A surface that mixes hydrocarbon with charge is awkward to bind: its nonpolar side chains gain from being covered, while its polar groups must be compensated for any water they lose. The site considered here, on a DsrE/DsrF-like family protein from Pseudoxanthobacter, sets leucines and isoleucines among arginines and exposed loop backbone. Its partner is a 68-residue minibinder. All structures and outcomes described here come from computation, and none reflects a measured affinity.

Target sequence: MATGAARPIPAPPLRRTLASIAALALATFAMPNAAVAASKAATEAPSSRPGDKVYILIGQHDPIKFSNALKAGGDFLAAGSGKGRVFEIALTGRGILLAIPGSTTAQRDYIAAKRAHPELRLLVCKETADVLQKANKRRIPYLPGVRIAPCRDLLANYSKDGYQRALGF

Starting binder sequence: MLTKEELLEIMKENNPDLMEEFDEETIKQELLSDGSLEAKAKSKDGSRILYLIIDPDGDSFILIEPAD

Folding the sequences together gives this model.
């Protein structure tokens, strides 16, 4: 007695659509995955050496100096691709204002440089950030990717960690 | 770019208690290359400098530093 003898075919899945979309999506992204993995491995492989870590201090609200540092940092990182290079811009004093969203059009240069060179770092002096927050009685936002860190012993810590100071900006 | 009275009103808006400690007669201002305005005043005892920064979007910030 053939109650449901034809096991009712559930509403057929849209096989054509699912298979086509899945196959195209997988094929499209499969090749970039290998390139991305190779890129990550190349980025992580060599350890930093002397001269491969550079920093600059910016203690003034100076958008031109900020843009120049971003360009020089990008060139430095590009010239040493795969060598584990790091370029860090340390903002102290009034320089921390450069890292507040909307404070300067030079931030377009930061966004572009950070996207092209993830090894580029931006540090905000924590002590100065705390003073700024207290003086303005409000929370102060900073750009994405900023590291807020103590700066009391900044130069000594850079020296201990093998950084060289960039000059001539 | 701003009058002294306008600068004082913005400084008081940010932190009204601070203006008792700072000498209004020392106010100076400078227009920066990105369109930001930087104004400064000395404390009455000369030990500190108040900076008022007005960014191009019109937001403003006070920062106080030791005078050198």
């Amino acid at each position: 007695m053939a109650t449901g003898a034809a096991r009712p075919i559930p509403a057929p899945p849209l096989r054509r659509t699912l298979a086509s979309i899945a196959a195209l999506a997988l094929a499209t992204f499969a090749m970039p995955n290998a390139a991305v993995a190779a890129s990550k491995a190349a980025t992580e492989a060599p350890s930093s050496r002397p001269g491969d870590k550079v920093y600059i201090l910016i203690g003034q609200h100076d958008p031109i100096k900020f843009s120049n540092a971003l360009k020089a940092g990008g060139d430095f990182l590009a010239a040493g691709s795969g060598k584990g290079r790091v370029f860090e811009i340390a903002l102290t004093g009034r320089g921390i204002l450069l890292a507040i969203p909307g404070s300067t059009t030079a931030q377009r240069d930061y966004i572009a440089a950070k996207r092209a060179h993830p090894e580029l770092r931006l540090l905000v002096c924590k002590e100065t950030a705390d003073v700024l927050q207290k003086a303005n009685k409000r929370r102060i936002p900073y750009l994405p990717g900023v590291r807020i860190a103590p700066c009391r012993d900044l130069l000594a810590n850079y020296s201990k960690d093998g950084y060289q100071r960039a000059l001539g900006f | 770019m701003l009058t002294k009275e306008e600068l004082l009103e913005i400084m008081k808006e940010n932190n009204p208690d601070l203006m008792e400690e700072f000498d209004e007669e020392t106010i100076k201002q400078e227009l920066l290359s990105d369109g930001s305005l930087e104004a400064k005043a000395k404390s009455k005892d000369g030990s500190r400098i108040l900076y008022l920064i007005i960014d191009p979007d019109g937001d403003s910030f006070i920062l106080i530093e030791p005078a050198d």

In the starting model, the binder's fourth strand hydrogen-bonds through its backbone to target Asn136 and Arg138, while its Phe61 and Leu63 cover nonpolar surface that includes target Leu97, Ile100 and Leu132. Binder Glu38 and Asp59 form salt bridges with target Arg94 and Arg138, respectively. Each step mutates the parent sequence, meaning the best design so far, and is judged against it.

## Step 1: A loop and two strands

Together, D34T, I53W and F61M are predicted to impair binding, and the parent sequence stays. In the parent, binder Asp34 hydrogen-bonds to target Thr104, Ile53 rests on target Leu97, and Phe61 lies against target Leu97, Ile100, Arg138 and Ile140. The variant cannot be placed reliably. Crowding by tryptophan or loss of the phenyl ring could matter, but their effects cannot be separated.

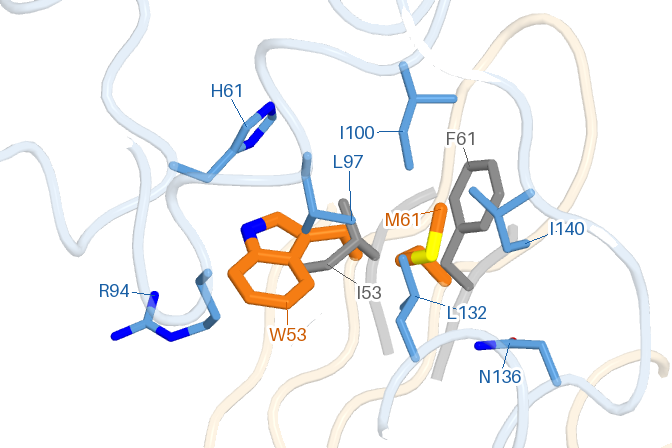
F61M and I53W overlaid on the parent's pose near target Leu97, Ile100 and Ile140, with old side chains gray, new ones orange and target residues blue. Only one of the repeated predictions is pictured each time, with dashes for its possible hydrogen bonds; only those that persist from model to model count as bonds in the text.

## Step 2: The third strand

With I53H and D55N, computed binding goes up sharply, and both mutations are carried forward. Binder His53 keeps the isoleucine's contact with target Leu97 and also reaches target His61. Asn55 touches target Gly102 as well as Ser103, which the aspartate already met. Elsewhere, binder Asp34 gains a hydrogen bond to target His61, and Phe61 meets target Asn136. A polar ring may suit this partly polar spot, and a neutral amide should be easier to bury than a carboxylate, though the gain belongs to the pair.

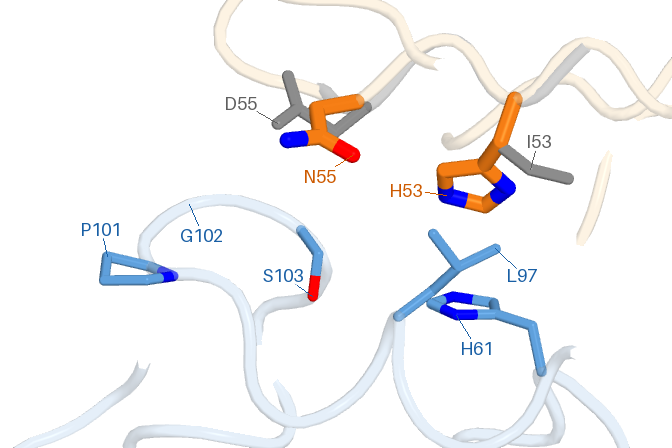
I53H and D55N near target His61, Leu97, Gly102 and Ser103, with the old binder overlaid on the new pose.

## Step 3: Positions 10, 37 and 58

I10D, L37Y and G58A bring a large predicted loss and are discarded. None of the original residues touches the target consistently, and the variant has no dependable pose, so contacts offer no explanation. A charge in place of a helical isoleucine, or added bulk on the strands, might disturb the binder's own fold.

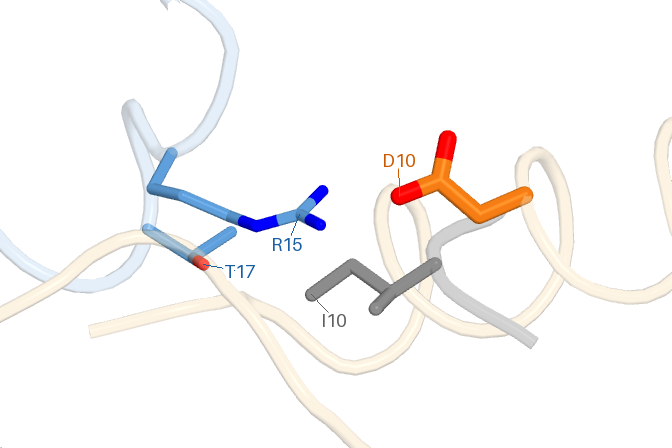
I10D overlaid on the parent's pose, with target Arg15 and Thr17.

## Step 4: Positions 38 and 55

Combining E38K with N55I is predicted to impair binding severely, so the parent sequence is kept. Binder Glu38 forms a salt bridge with target Arg94, and Asn55 lies against target Gly102 and Ser103. Lysine would replace attraction with repulsion, while isoleucine would put a branched hydrocarbon beside a polar loop. Charge reversal is a plausible cause, but the variant yields no trustworthy pose to inspect.

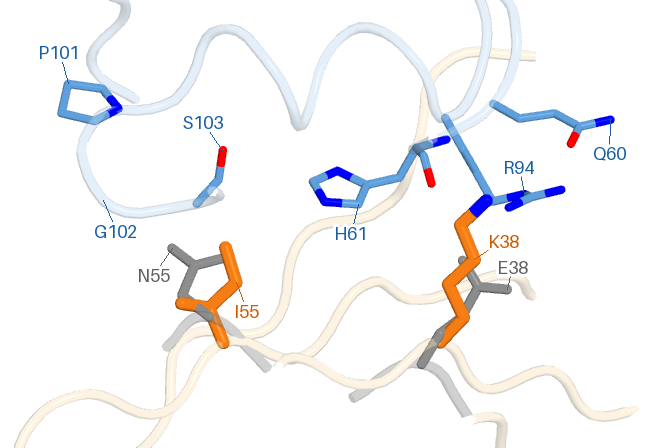
E38K and N55I overlaid on the parent's pose near target Arg94, Gly102 and Ser103.

## Step 5: An isomer at position 63

L63I leaves computed binding essentially unchanged and is not adopted. Like leucine, the binder's isoleucine touches target Arg94 and Leu132, and it adds target Leu97. The pose shifts, and binder Asn55 and Pro56 lose their contacts with target Gly102 and Ser103. The patch appears to accept either aliphatic shape.

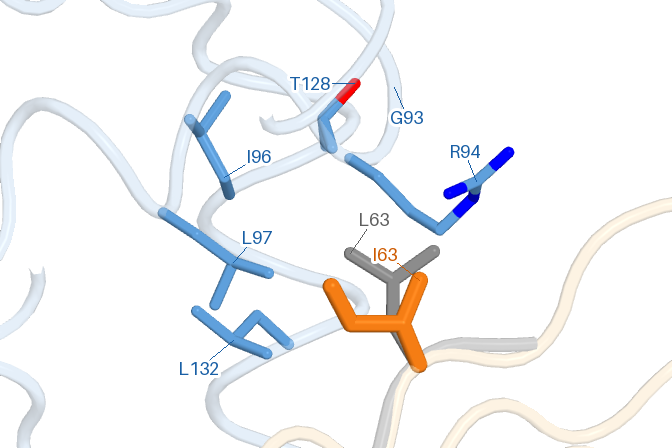
L63I among target Arg94, Leu97, Thr128 and Leu132.

## Step 6: Positions 33 and 51

Computed binding goes down with S33Y and Y51D, and neither is retained. Binder Ser33 only grazes target Pro63 and Ile64, whereas tyrosine lies against both and hydrogen-bonds to the Ile64 backbone. Binder Asp51 trades the tyrosine's packing on target Arg94 for a salt bridge. However, binder Glu65 loses its hydrogen bond to the Arg94 backbone, and binder Lys40 now sits near that arginine's like charge. These costs may outweigh the new bonds.

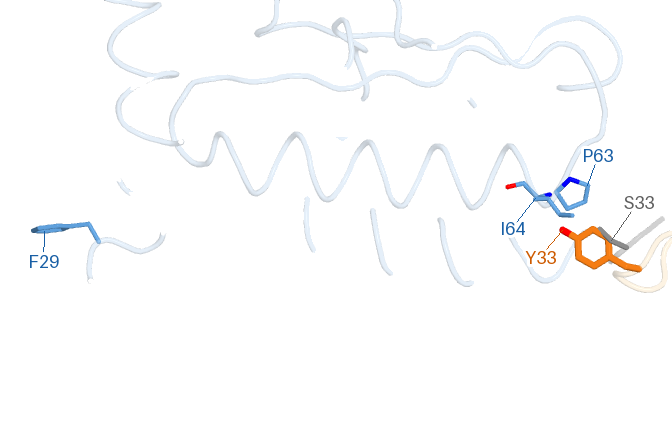
S33Y beside target Phe29, Pro63 and Ile64.

## Step 7: Positions 2 and 51

Pairing L2N with Y51D gives a predicted loss, leaving the parent sequence in place. Binder position 2 has no lasting target contact in either form. Asp51 again pairs with target Arg94, again with binder Lys40 close by and the Glu65 hydrogen bond missing. The repetition implicates Y51D, although it is never tested alone. A broad ring along the arginine may be worth more than another charge partner.

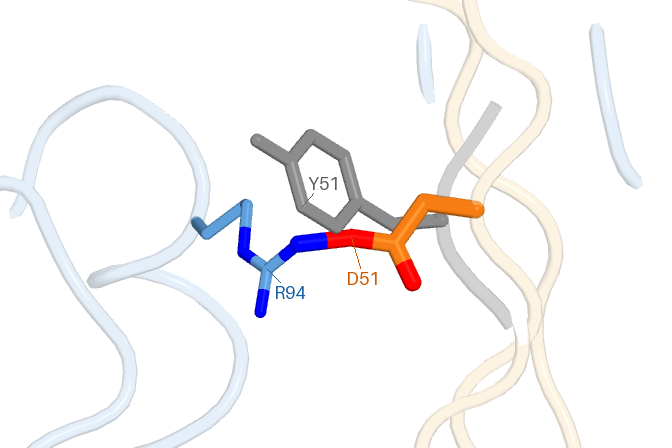
Y51D beside target Arg94.

## Step 8: Positions 54 and 59

I54V and D59P make little difference to predicted binding and are set aside. Binder position 54 stays clear of the target, while Pro59 merely brushes target Arg138, giving up the aspartate's salt bridge. As the pose shifts, binder Tyr51 gains a hydrogen bond to target Arg94, and contacts with target Gly102, Ser103 and Thr104 are lost. The salt bridge seems dispensable, or at least replaceable.

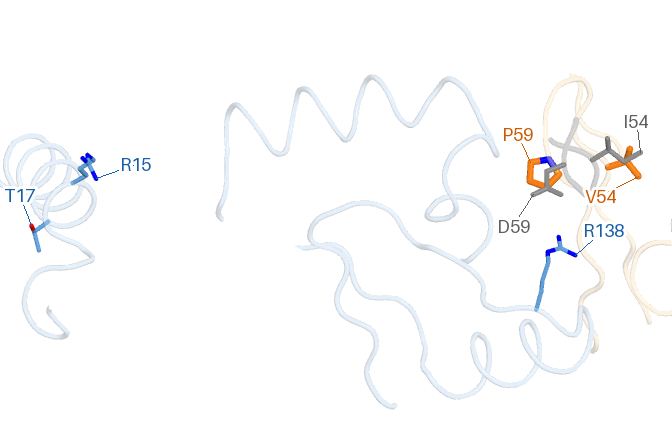
D59P and I54V, with target Arg138, Arg15 and Thr17.

## Step 9: Positions 33 and 36

With S33Y and S36Q, computed binding holds level, as does the parent sequence. Both binder serines make only glancing contact. Tyr33 now rests on target Pro63, and Gln36 hydrogen-bonds to target His61. Meanwhile, binder Asp34 leaves His61 and Pro63 and bonds to target Thr105. The longer side chains appear to redistribute interactions without net benefit.

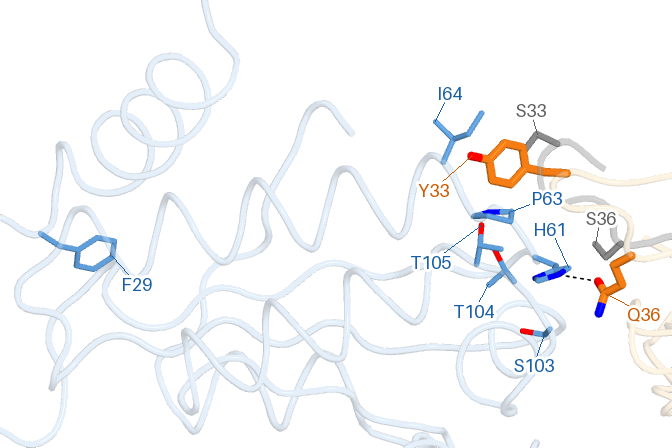
S33Y and S36Q near target His61, Pro63 and Thr105.

## Step 10: The ring at position 53

On its own, H53F is predicted to impair binding, so histidine stays. The binder's phenylalanine keeps contact with target His61 and Leu97 and adds Arg94, but the pose moves and binder Asp34 loses its hydrogen bond to target His61. The smaller, polar imidazole probably fits this hydrogen-bonded neighborhood better.

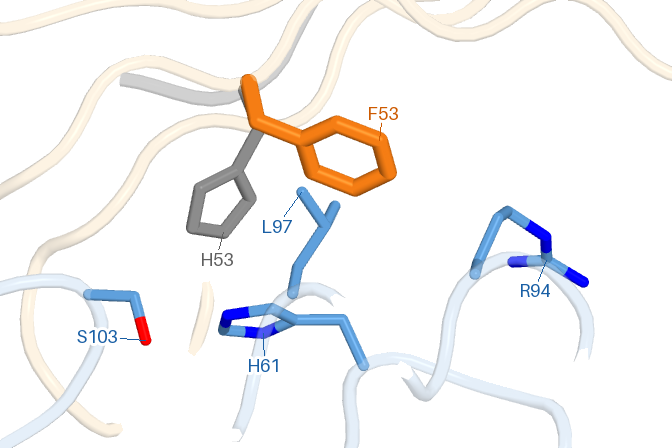
H53F among target His61, Arg94, Leu97 and Ser103.

## Step 11: Positions 32 and 62

L32F and I62L yield a predicted gain, and both enter the parent sequence. Binder Phe32 lies against target His61, as leucine does, and binder Leu62 preserves the backbone hydrogen bond to target Asn136. Ring stacking or a better-seated strand could contribute, but the largely unchanged contacts do not explain the result.

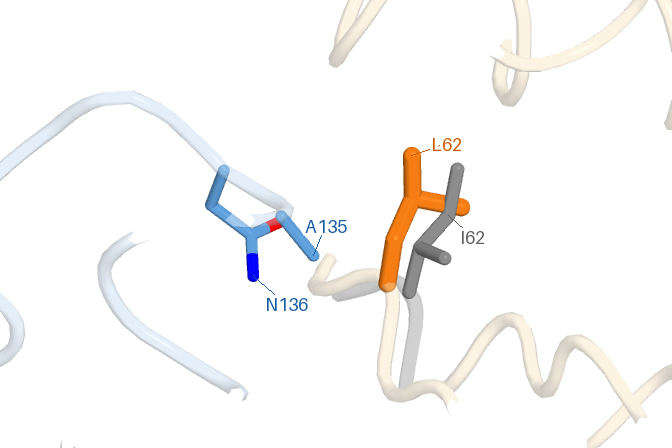
I62L beside target Ala135 and Asn136.

## Step 12: The first helix

N14I is predicted to improve binding and is carried forward. Binder Asn14 only skims target Ala135, Asn136 and Arg138, whereas isoleucine settles against Asn136. This mutation stands alone, so the gain is its own. A nonpolar side chain probably fills this edge without the cost of dehydrating a poorly paired amide.

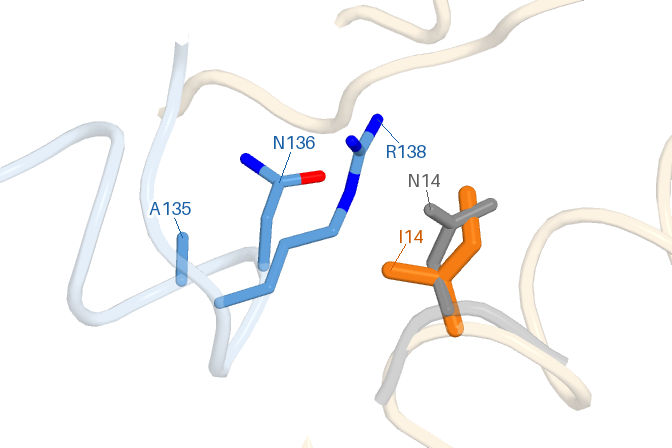
N14I near target Ala135, Asn136 and Arg138.

## Step 13: Positions 34 and 55

D34A with N55F produces no clear change in computed binding, and the pair is dropped. Alanine gives up binder Asp34's contacts with target Pro63, Thr104 and Thr105. Binder Phe55 extends beyond target Gly102 to Leu97, Ile100 and Ser103, but the pose shifts and binder Asp57 loses its backbone hydrogen bond to Gly102. New nonpolar packing may roughly offset the lost loop contacts.

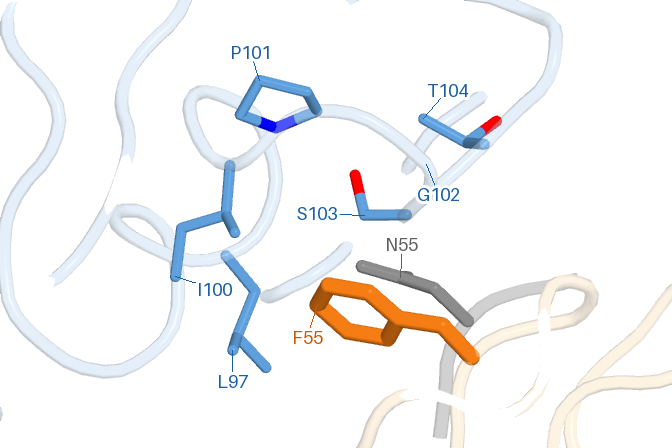
N55F near target Leu97, Ile100, Gly102 and Ser103.

## Step 14: Positions 32 and 48

Predicted binding is about the same after F32L and R48Q, so the parent sequence stands. Binder Leu32 still touches target His61 but lacks the phenylalanine's current contact with target Pro63. Neither residue at binder position 48 engages the target steadily. The ring at 32 thus looks optional, which hints, without proof, that I62L matters more in step 11.

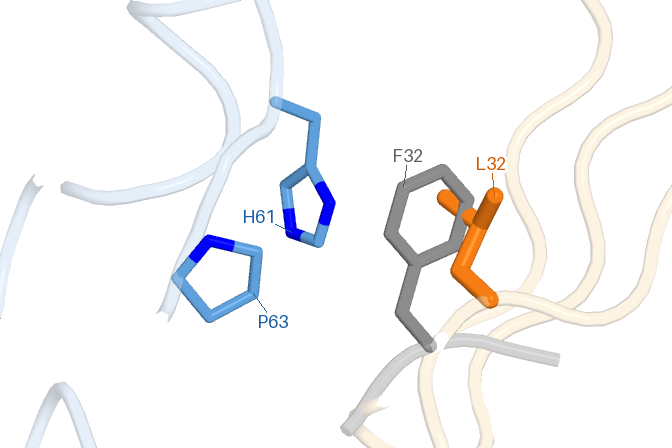
F32L beside target His61 and Pro63.

## Step 15: Position 48

Computed binding goes down with R48W, which is not kept. Binder Arg48 has no persistent target contact, while tryptophan touches target Ile9, near the amino terminus and outside the main site. That contact does not explain the loss, though a large hydrophobic group may be poorly suited to a position that is probably exposed.

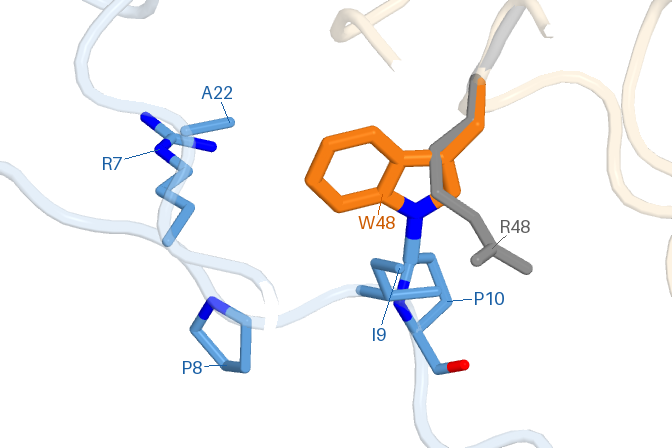
R48W near target Pro8, Ile9 and Pro10, with the old binder overlaid on the new pose.

## Step 16: Positions 15 and 60

N15T and S60Q cause a large predicted loss, and both are left behind. Binder Asn15 hydrogen-bonds to the backbone of target Ala135 and rests on Lys137, and threonine does neither. Binder Gln60 keeps the serine's backbone hydrogen bond to target Arg138. Binder Ile14 also loses target Asn136, and Asp34 rearranges its contacts. Loss of the asparagine anchor is the likelier cause, although S60Q cannot be excluded.

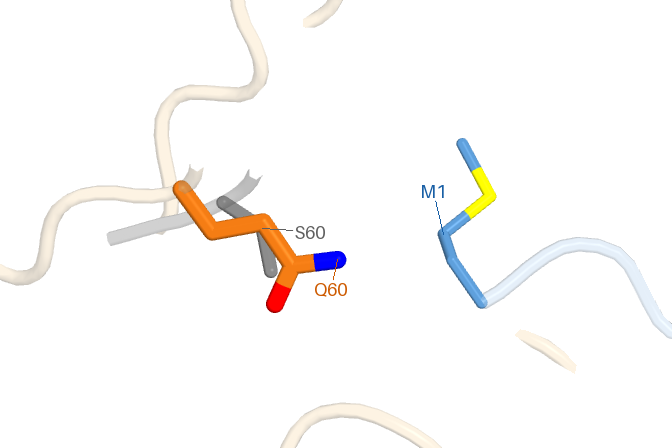
S60Q with target Met1, the old binder overlaid on the new pose.

## Step 17: Positions 19, 64 and 68

M19L, I64P and D68Q together are predicted to improve binding, and all join the parent sequence. Binder positions 19 and 68 remain without steady target contacts. Pro64, unlike the isoleucine it replaces, sits against target Val131 and Ala135. Binder Leu18 also reaches Ala135, and Leu63 reaches target Thr128, while binder Ser33 and Asp34 each give up a contact. Proline's compact ring may seat the strand against this helix, but no variant isolates its contribution.

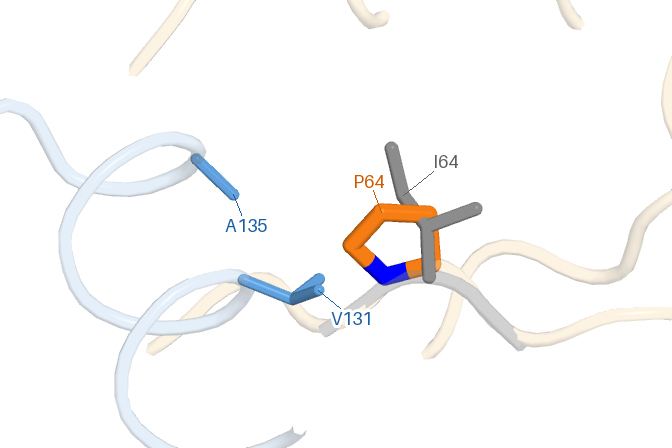
I64P beside target Val131 and Ala135, with the old binder overlaid on the new pose.

## Step 18: Positions 6, 51 and 55

E6R, Y51I and N55W lead to a predicted loss and are not adopted. Binder position 6 stays off the target, and Trp55 adds target Ile100 to the asparagine's contact with Gly102. Binder Ile51 still touches target Arg94, but binder Glu38 loses its salt bridge to that arginine and binder Lys40 comes near it. Every replacement of Tyr51 brings this like-charge approach, suggesting that the ring organizes the arginine's surroundings, though the other mutations may share responsibility.

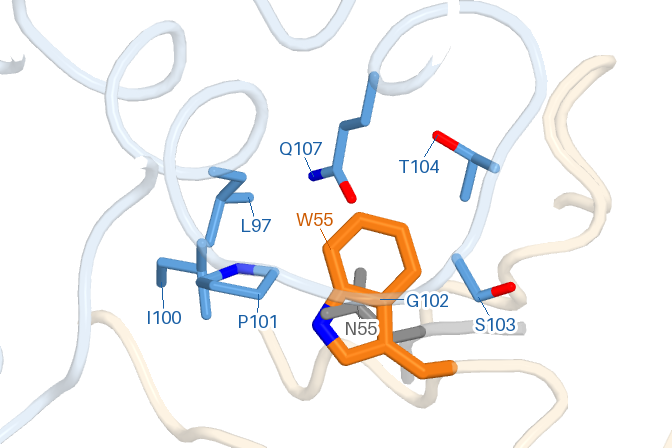
N55W near target Ile100, Pro101, Gly102 and Ser103.

## The resulting design

The best design is the one from step 17, carrying N14I, M19L, L32F, I53H, D55N, I62L, I64P and D68Q. Its interface is confidently modelled, and its predicted gain over the start is large.

Final binder sequence: MLTKEELLEIMKEINPDLLEEFDEETIKQELFSDGSLEAKAKSKDGSRILYLHINPDGDSFLLPEPAQ

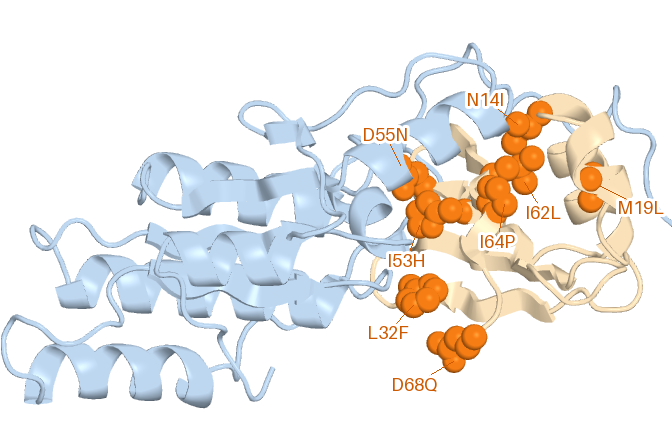
The final complex, with the target pale blue, the binder pale orange and side chains that differ from the start as orange spheres.

The predictions favor a binder whose strand hydrogen-bonds through the backbone at positions 60 and 62 to target Arg138 and Asn136. Nonpolar side chains flank these bonds: Phe61 on target Ile100 and Ile140, leucine or isoleucine at 63 on target Leu132, Pro64 on target Val131 and Ala135, and Ile14 on target Asn136. Binder Asn15 supplies an amide for the target Ala135 backbone.

Around target Arg94, the favored arrangement combines binder Glu38 and Glu65 with the ring of Tyr51. Between target His61 and Leu97, the models prefer histidine at binder position 53 to phenylalanine, with neutral Asn55 beside target Gly102. Binder positions 32 and 59 appear more permissive.

The predictions argue against tryptophan at binder position 48 and, on evidence from combined mutations, against positive charge facing target Arg94 or replacing binder Tyr51 or Asn15. Extra bulk or a new salt bridge offers no reliable computed gain where it unsettles existing hydrogen bonds.